A minibinder for a carboxymuconolactone decarboxylase-like protein

The target was a carboxymuconolactone decarboxylase-like domain-containing protein from Euryarchaeota, or possibly one domain of it.

Target sequence: MGKELPEFLEVLKEKDPEFLEVLKEKDPEYAENILENYEKRFSDGALSAKTKTLIALALDAGNGDVEGVKALTKRAKELGATEDELLEVVEVVEGTCSFQGLATAIEALD

Starting minibinder: SREEVFRDSPGMSDERIRRIAGKLAKLVEDGRANESLFEHAALLVEWQIESGAEPSPEMRRLARAVRRRLQ

Structure prediction before any mutation:
């Protein structure tokens, strides 16, 4: 591939540092397809990139993925997410998930 | 039980619990914790008391914030 790394690649690296390296070693063409699909999923469409990032943040919180929450919070802020918007994500996770979901989602707040 | 889950889960280190307590305390102090978040904050304080461990400064801050709101 020789192209510039996708913006979402940094989020993926923070969630699973070895993910890309294992895929590239085993099947580099499949790895490139995976990365392109991630980038398309989180690009502006019917939902903005910010909204999609906040959705993924909430899903990672519900799964107890603290590193995913931290990475997606950083990305969401780069896309203009405010502290109040992040608080609302925490409220949604708290209302729909277990206490572990709340404990993970709150990592998104300062 | 809730207590066992908090202590034995990977990522529920003492440092993480202190961070969570500090963030919840800030929300409660600022009047930004809705009733459901406040109830969870109060449960965390109760868990701390039941554990018998000495509370961190962040946990003491949370406990004060919870008490003040209950007045």
């Amino acid at each position: 591939m020789g192209k510039e790394l996708p913006e979402f690649l940094e989020v993926l690296k923070e969630k699973d540092p070895e993910f890309l390296e294992v895929l590239k070693e085993k099947d580099p063409e499949y790895a490139e397809n995976i990365l392109e699909n991630y980038e398309k999923r989180f690009s502006d469409g019917a939902l903005s990139a910010k909204t999609k990032t906040l959705i993924a943040l909430a899903l990672d919180a519900g799964n107890g993925d603290v590193e995913g929450v931290k990475a997606l919070t950083k990305r969401a802020k780069e896309l203009g997410a405010t502290e109040d918007e992040l608080l609302e994500v925490v409220e949604v996770v708290e209302g729909t998930c277990s206490f572990q979901g709340l404990a993970t989602a709150i990592e998104a707040l300062d | 039980s809730r207590e066992e889950v908090f202590r034995d889960s990977p990522g529920m280190s003492d440092e993480r619990i202190r961070r969570i307590a500090g963030k919840l305390a800030k929300l409660v102090e600022d009047g930004r914790a809705n009733e459901s978040l406040f109830e969870h904050a109060a449960l965390l304080v109760e868990w701390q008391i039941e554990s018998g461990a000495e509370p961190s400064p962040e946990m003491r801050r949370l406990a004060r914030a919870v008490r003040r709101r209950l007045q």

The target's site was mostly helical, with hydrophobic L87, F99, L102, A103, I106 and L109 alongside acidic D84, E91, E94, E107 and D110. The binder had 71 residues, so higher numbers always belong to the target. Every structure and binding outcome here was computed, not measured. Each step made two binder substitutions in the reference, meaning the best design so far.

Step 1 made I20→R and K23→L in helix 2: a far worse predicted binder. I20 had rested on A103, while K23 lay against I106 and hydrogen-bonded to the L109 backbone. The variant could not be placed reliably. Leucine cannot make that side-chain bond, and arginine may have been too bulky beside A103.

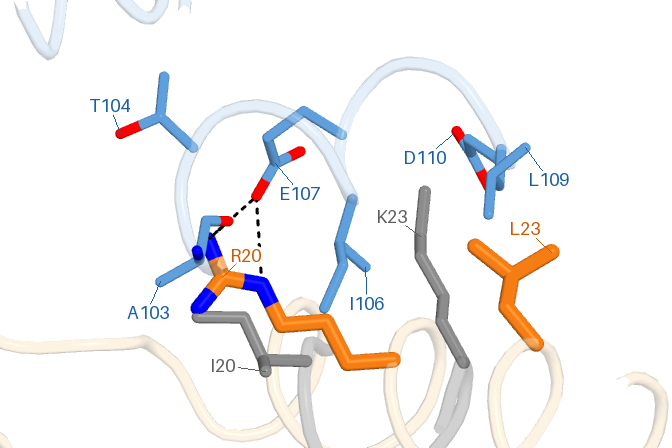
I20→R and K23→L near target A103, I106 and L109, with old side chains gray, new ones orange and target residues blue. Each close-up shows one of several predicted models, with close polar atoms joined by dashes; the text follows the consensus of the predictions, so the two can differ.

Step 2, R16→V and L24→I in helix 2, seemed to hurt modelled binding. Valine gave up R16's hydrogen bond to T104 and salt bridge to E107, whereas isoleucine still met I106. The lost polar contacts offered one explanation, though isoleucine's branched shape may also have mattered.

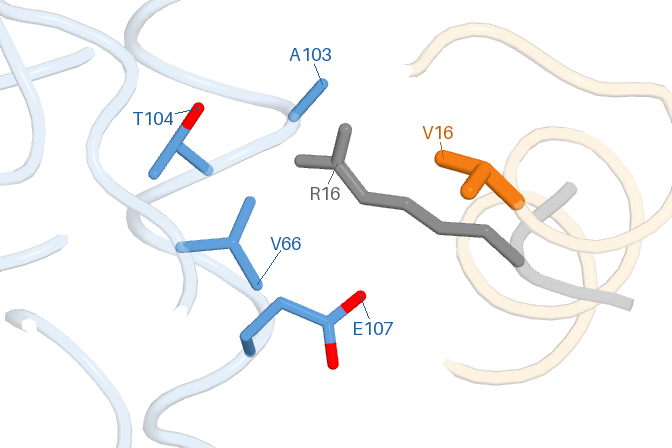
R16→V near target T104 and E107.

When step 3 introduced L24→F in helix 2 and H40→N in helix 3, predicted binding improved greatly. Phenylalanine reached L102 as well as I106, plausibly covering the hydrophobic surface better. Asparagine kept histidine's hydrogen bond to E94 and its contacts with F99 and L102. Elsewhere, binder K26 gained D110 and W47 gained F99. Neither substitution could be credited alone, and both entered the new reference.

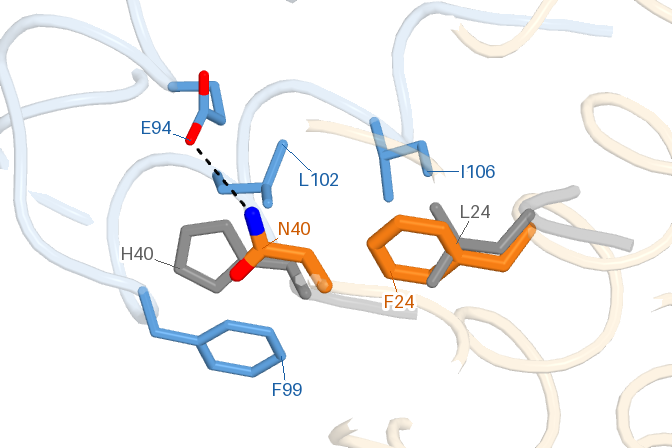
L24→F and H40→N near target E94, F99, L102 and I106.

Step 4 checked R16→H and K23→T in silico, and they looked like a downgrade. Histidine hydrogen-bonded to E107 and the A103 backbone, replacing arginine's salt bridge and T104 bond. Threonine still touched I106 and L109 but lacked lysine's backbone hydrogen bond, probably for want of reach.

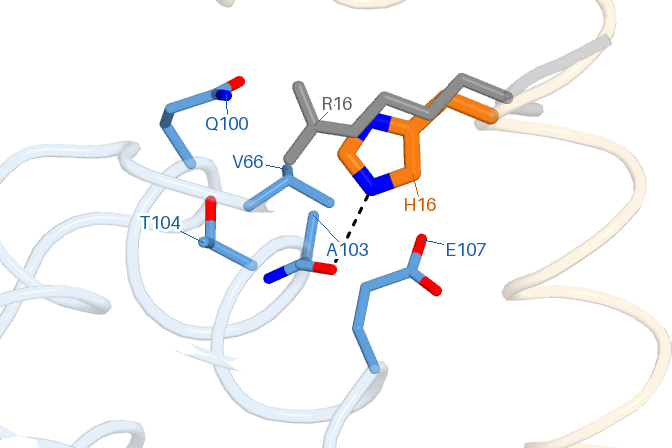
R16→H near target A103, T104 and E107.

Step 5, F24→I with R32→K in a binder loop, was classed as strongly reducing predicted affinity. Isoleucine held I106 but lost L102. Lysine preserved the D84 salt bridge and L87 contact, but not arginine's hydrogen bond to the E83 backbone. Conserving hydrophobicity and charge was apparently not enough.

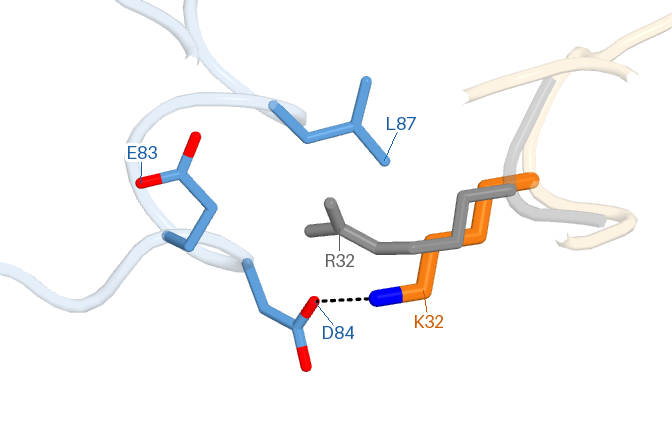
R32→K near target E83, D84 and L87.

Step 6 made L27→F in helix 2 and R32→N: a much poorer binder by prediction. L27 had nestled against L87 and L109, and R32 had paired with D84. No trustworthy complex emerged, so crowding by the ring and loss of the charge remained only possible causes.

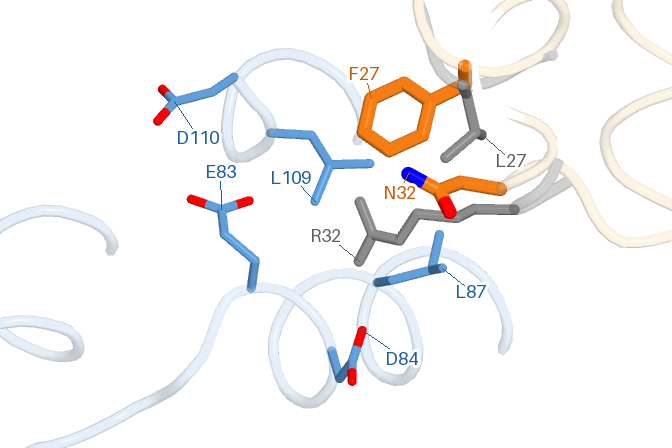
L27→F and R32→N near target D84, L87 and L109.

Step 7, I20→L with the loop substitution N34→S, appeared to weaken computed binding. Leucine added F99 to isoleucine's contacts with A103 and I106, while serine lost a faint touch on E91. Binder F24 also came away from L102, suggesting that the extra contact disturbed neighboring packing.

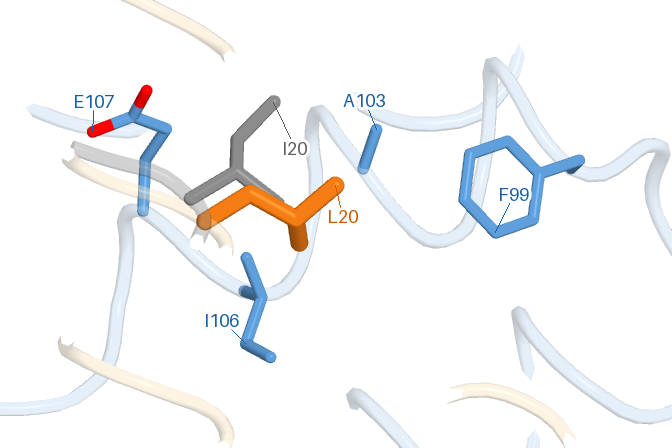
I20→L near target F99, A103 and I106.

When step 8 put R19→V and K23→L into helix 2, predicted binding declined sharply. R19 had formed a salt bridge with E107, despite sitting near the target's positive K70. The variant's placement was uncertain, but these hydrophobic side chains could supply neither that bridge nor K23's bond to L109.

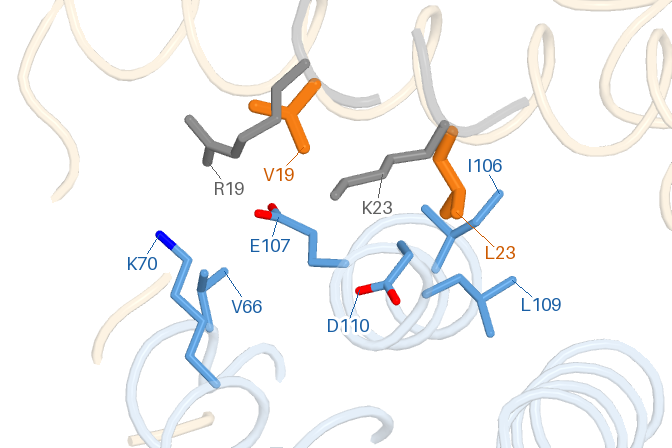
R19→V and K23→L, overlaid on the earlier design's pose, near target K70, E107 and L109.

In step 9, F24→L and R32→A looked like a major downgrade in the model. Leucine retained only I106, and alanine merely grazed L87, with no bonds to E83 or D84. Both side chains had shrunk, and either loss could have contributed.

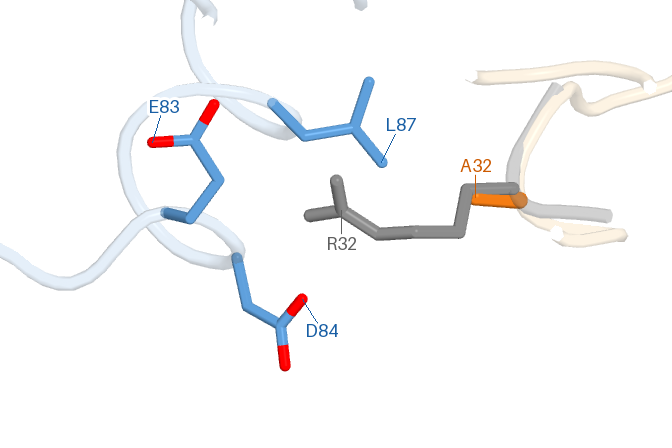
R32→A near target E83, D84 and L87.

Step 10, L27→M and R32→S, was predicted to be affinity-reducing. Methionine kept L109 but traded L87 for I106. Serine lost the D84 salt bridge and only brushed L87 and E91. Together they probably left L87 poorly covered.

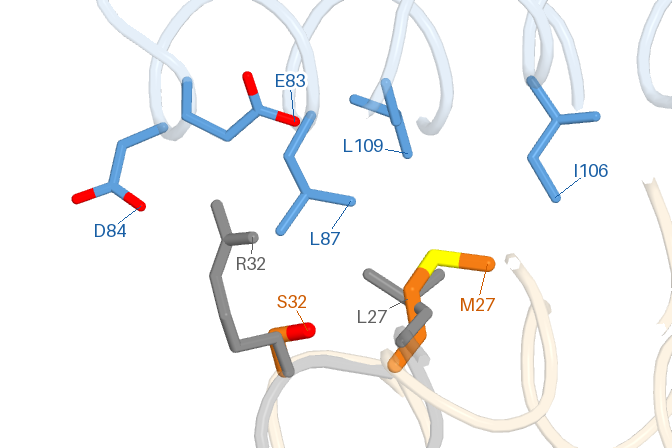
L27→M and R32→S near target D84, L87, I106 and L109.

Step 11 made I20→A with E39→R in helix 3: essentially no change in predicted binding. Alanine surrendered most of isoleucine's packing, and binder position 39 had no lasting contact either way. Binder M12 gained F99, Q100 and A103, perhaps compensating. The reference stayed unchanged.

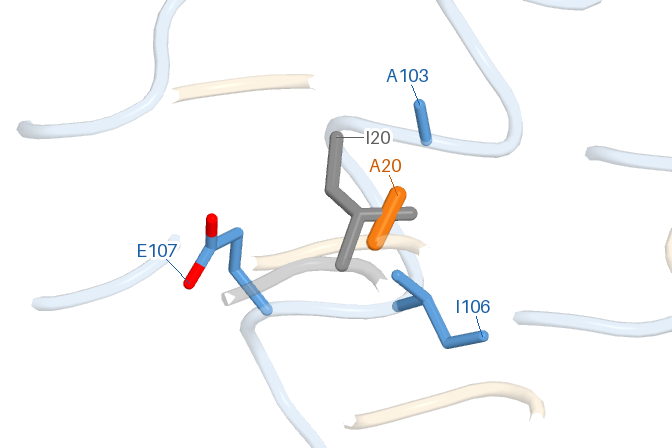
I20→A near target A103 and I106.

Step 12, R19→Q and N34→Q, seemed to hurt modelled binding badly. Q19 scarcely reached E107, while Q34 settled against E91. Losing the salt bridge may have outweighed both that new contact and any relief from repulsion by target K70.

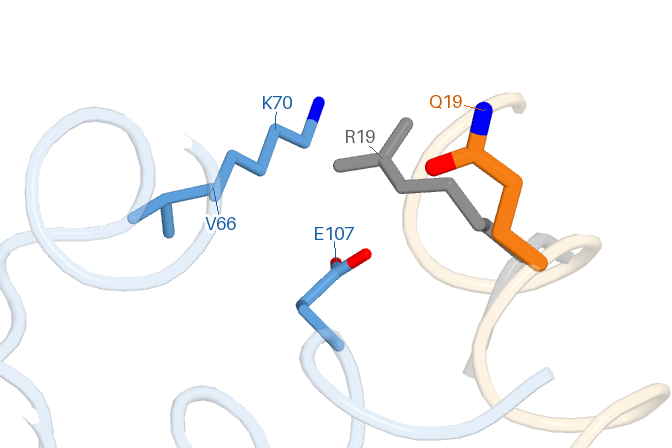
R19→Q near target K70 and E107.

With F24→I and N34→H introduced in step 13, expected binding fell steeply. F24 had spanned L102 and I106, whereas N34 had only skimmed E91. That made the missing ring a reasonable suspect, but there was no dependable structure to check.

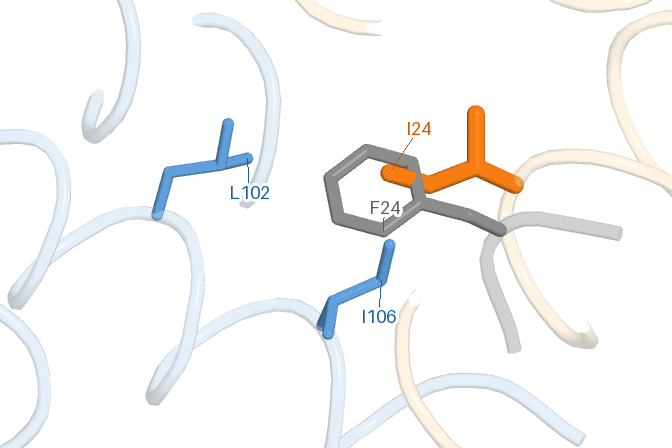
F24→I near target L102 and I106.

Step 14 checked I20→L and F24→Y computationally, and they looked like a large downgrade. Leucine kept A103 and I106, but tyrosine lost L102. Its hydroxyl may have suited this hydrophobic patch poorly, although the same contact had vanished with I20→L in step 7.

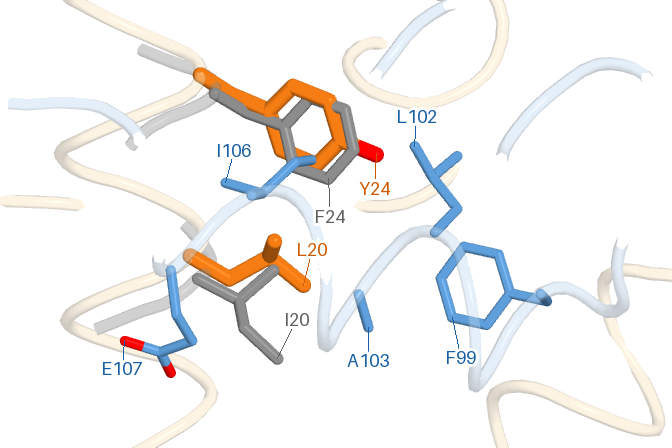
I20→L and F24→Y near target L102, A103 and I106.

Step 15, N34→H with L37→N in helix 3, was classed as greatly lowering computed affinity. N34 had made little contact, but L37 had leaned on E94 and L102. Polar asparagine plausibly weakened that packing, though the variant found no convincing binding position.

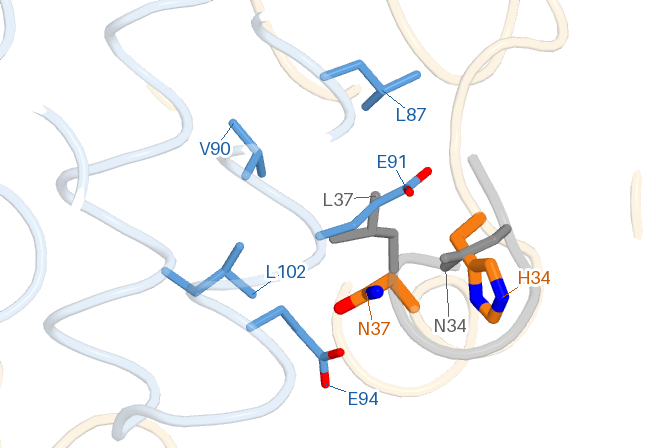
N34→H and L37→N, overlaid on the earlier design's pose, near target E91, E94 and L102.

Step 16 made S9→A in helix 1 and I20→A: a better predicted binder. Binder position 9 made no steady contact before or after, and A20 only grazed A103 and I106. However, binder V5 and D8 met F99 in place of F6 and W47, and D8 hydrogen-bonded to its backbone. Given step 11, helix-favoring A9 may have helped reseat helix 1, though that was not isolated. Both substitutions joined the reference.

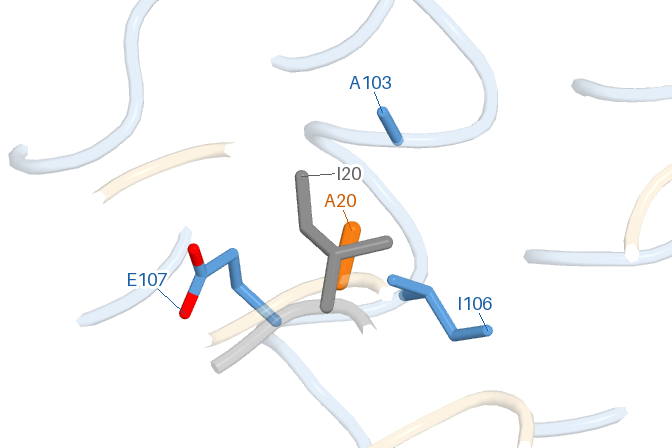
I20→A near target A103, I106 and E107.

Step 17, L37→N and N40→F, appeared to damage predicted binding severely. N37 left L102, touching L87 and hydrogen-bonding to E94. F40 lay against E94 and L102 but lost asparagine's hydrogen bond and F99 contact. The polar and hydrophobic roles were apparently not interchangeable.

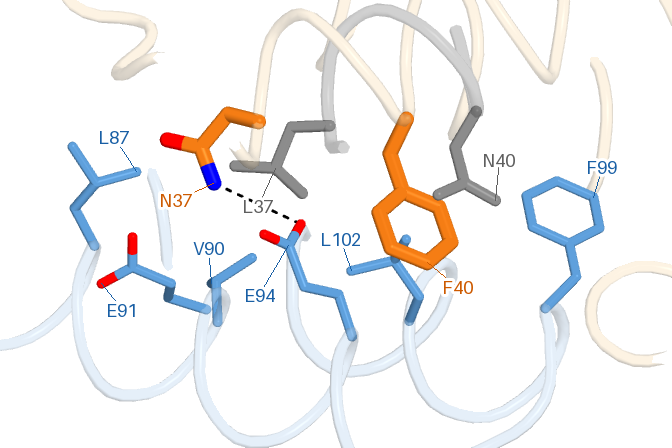
L37→N and N40→F near target L87, E94, F99 and L102.

When step 18 introduced R7→P in helix 1 and R32→W, modelled binding dropped heavily. Proline lost a slight touch on S98 and may have distorted the helix, as binder V5 and D8 stopped packing against F99. Tryptophan gave up the D84 salt bridge and hardly met L87.

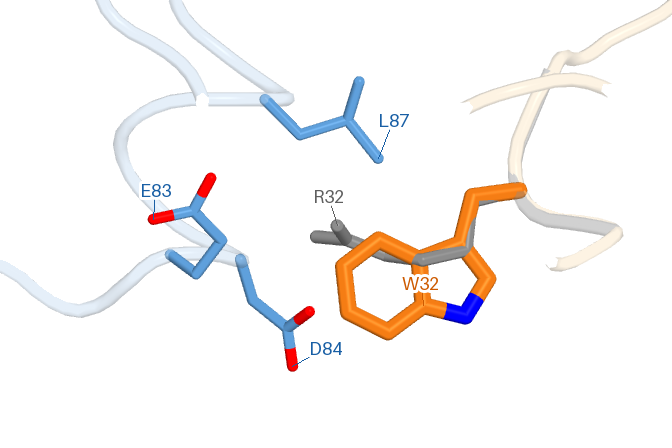
R32→W near target D84 and L87.

The best design came from step 16. It carried S9→A, I20→A, L24→F and H40→N, had a confidently modelled interface, and was predicted to bind far better than the start.

Final sequence: SREEVFRDAPGMSDERIRRAAGKFAKLVEDGRANESLFENAALLVEWQIESGAEPSPEMRRLARAVRRRLQ

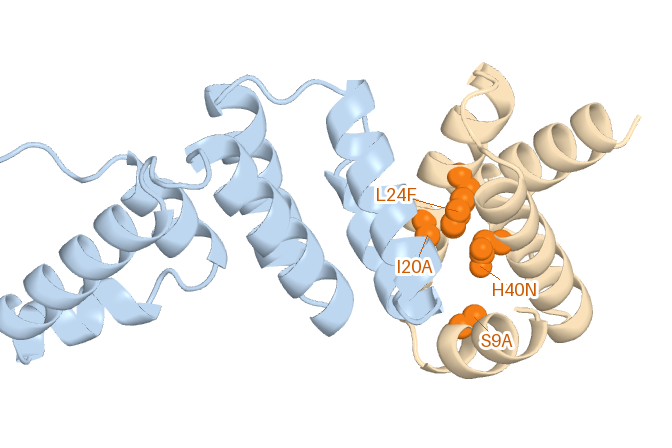
The final complex, with the target pale blue, the binder pale orange and side chains differing from the start as orange spheres.

The predictions favored a hydrophobic center on the binder: F24 across F99, L102 and I106, L27 against L87 and L109, and L37 on L102. Around it they favored long, positive side chains, with R19 pairing with E107, R32 with D84, and K23 reaching the L109 backbone. Binder R16 hydrogen-bonded to T104, though its salt bridge appeared dispensable, and polar N40 bonded to E94. Alanines at binder positions 9 and 20 did well together, with V5, D8 and M12 gathered around F99.

Because substitutions came in pairs, individual preferences remained inferences. On the binder, the predictions argued against replacing those positive residues, putting leucine or arginine at 20, exchanging F24 even for tyrosine, or placing polar asparagine at 37.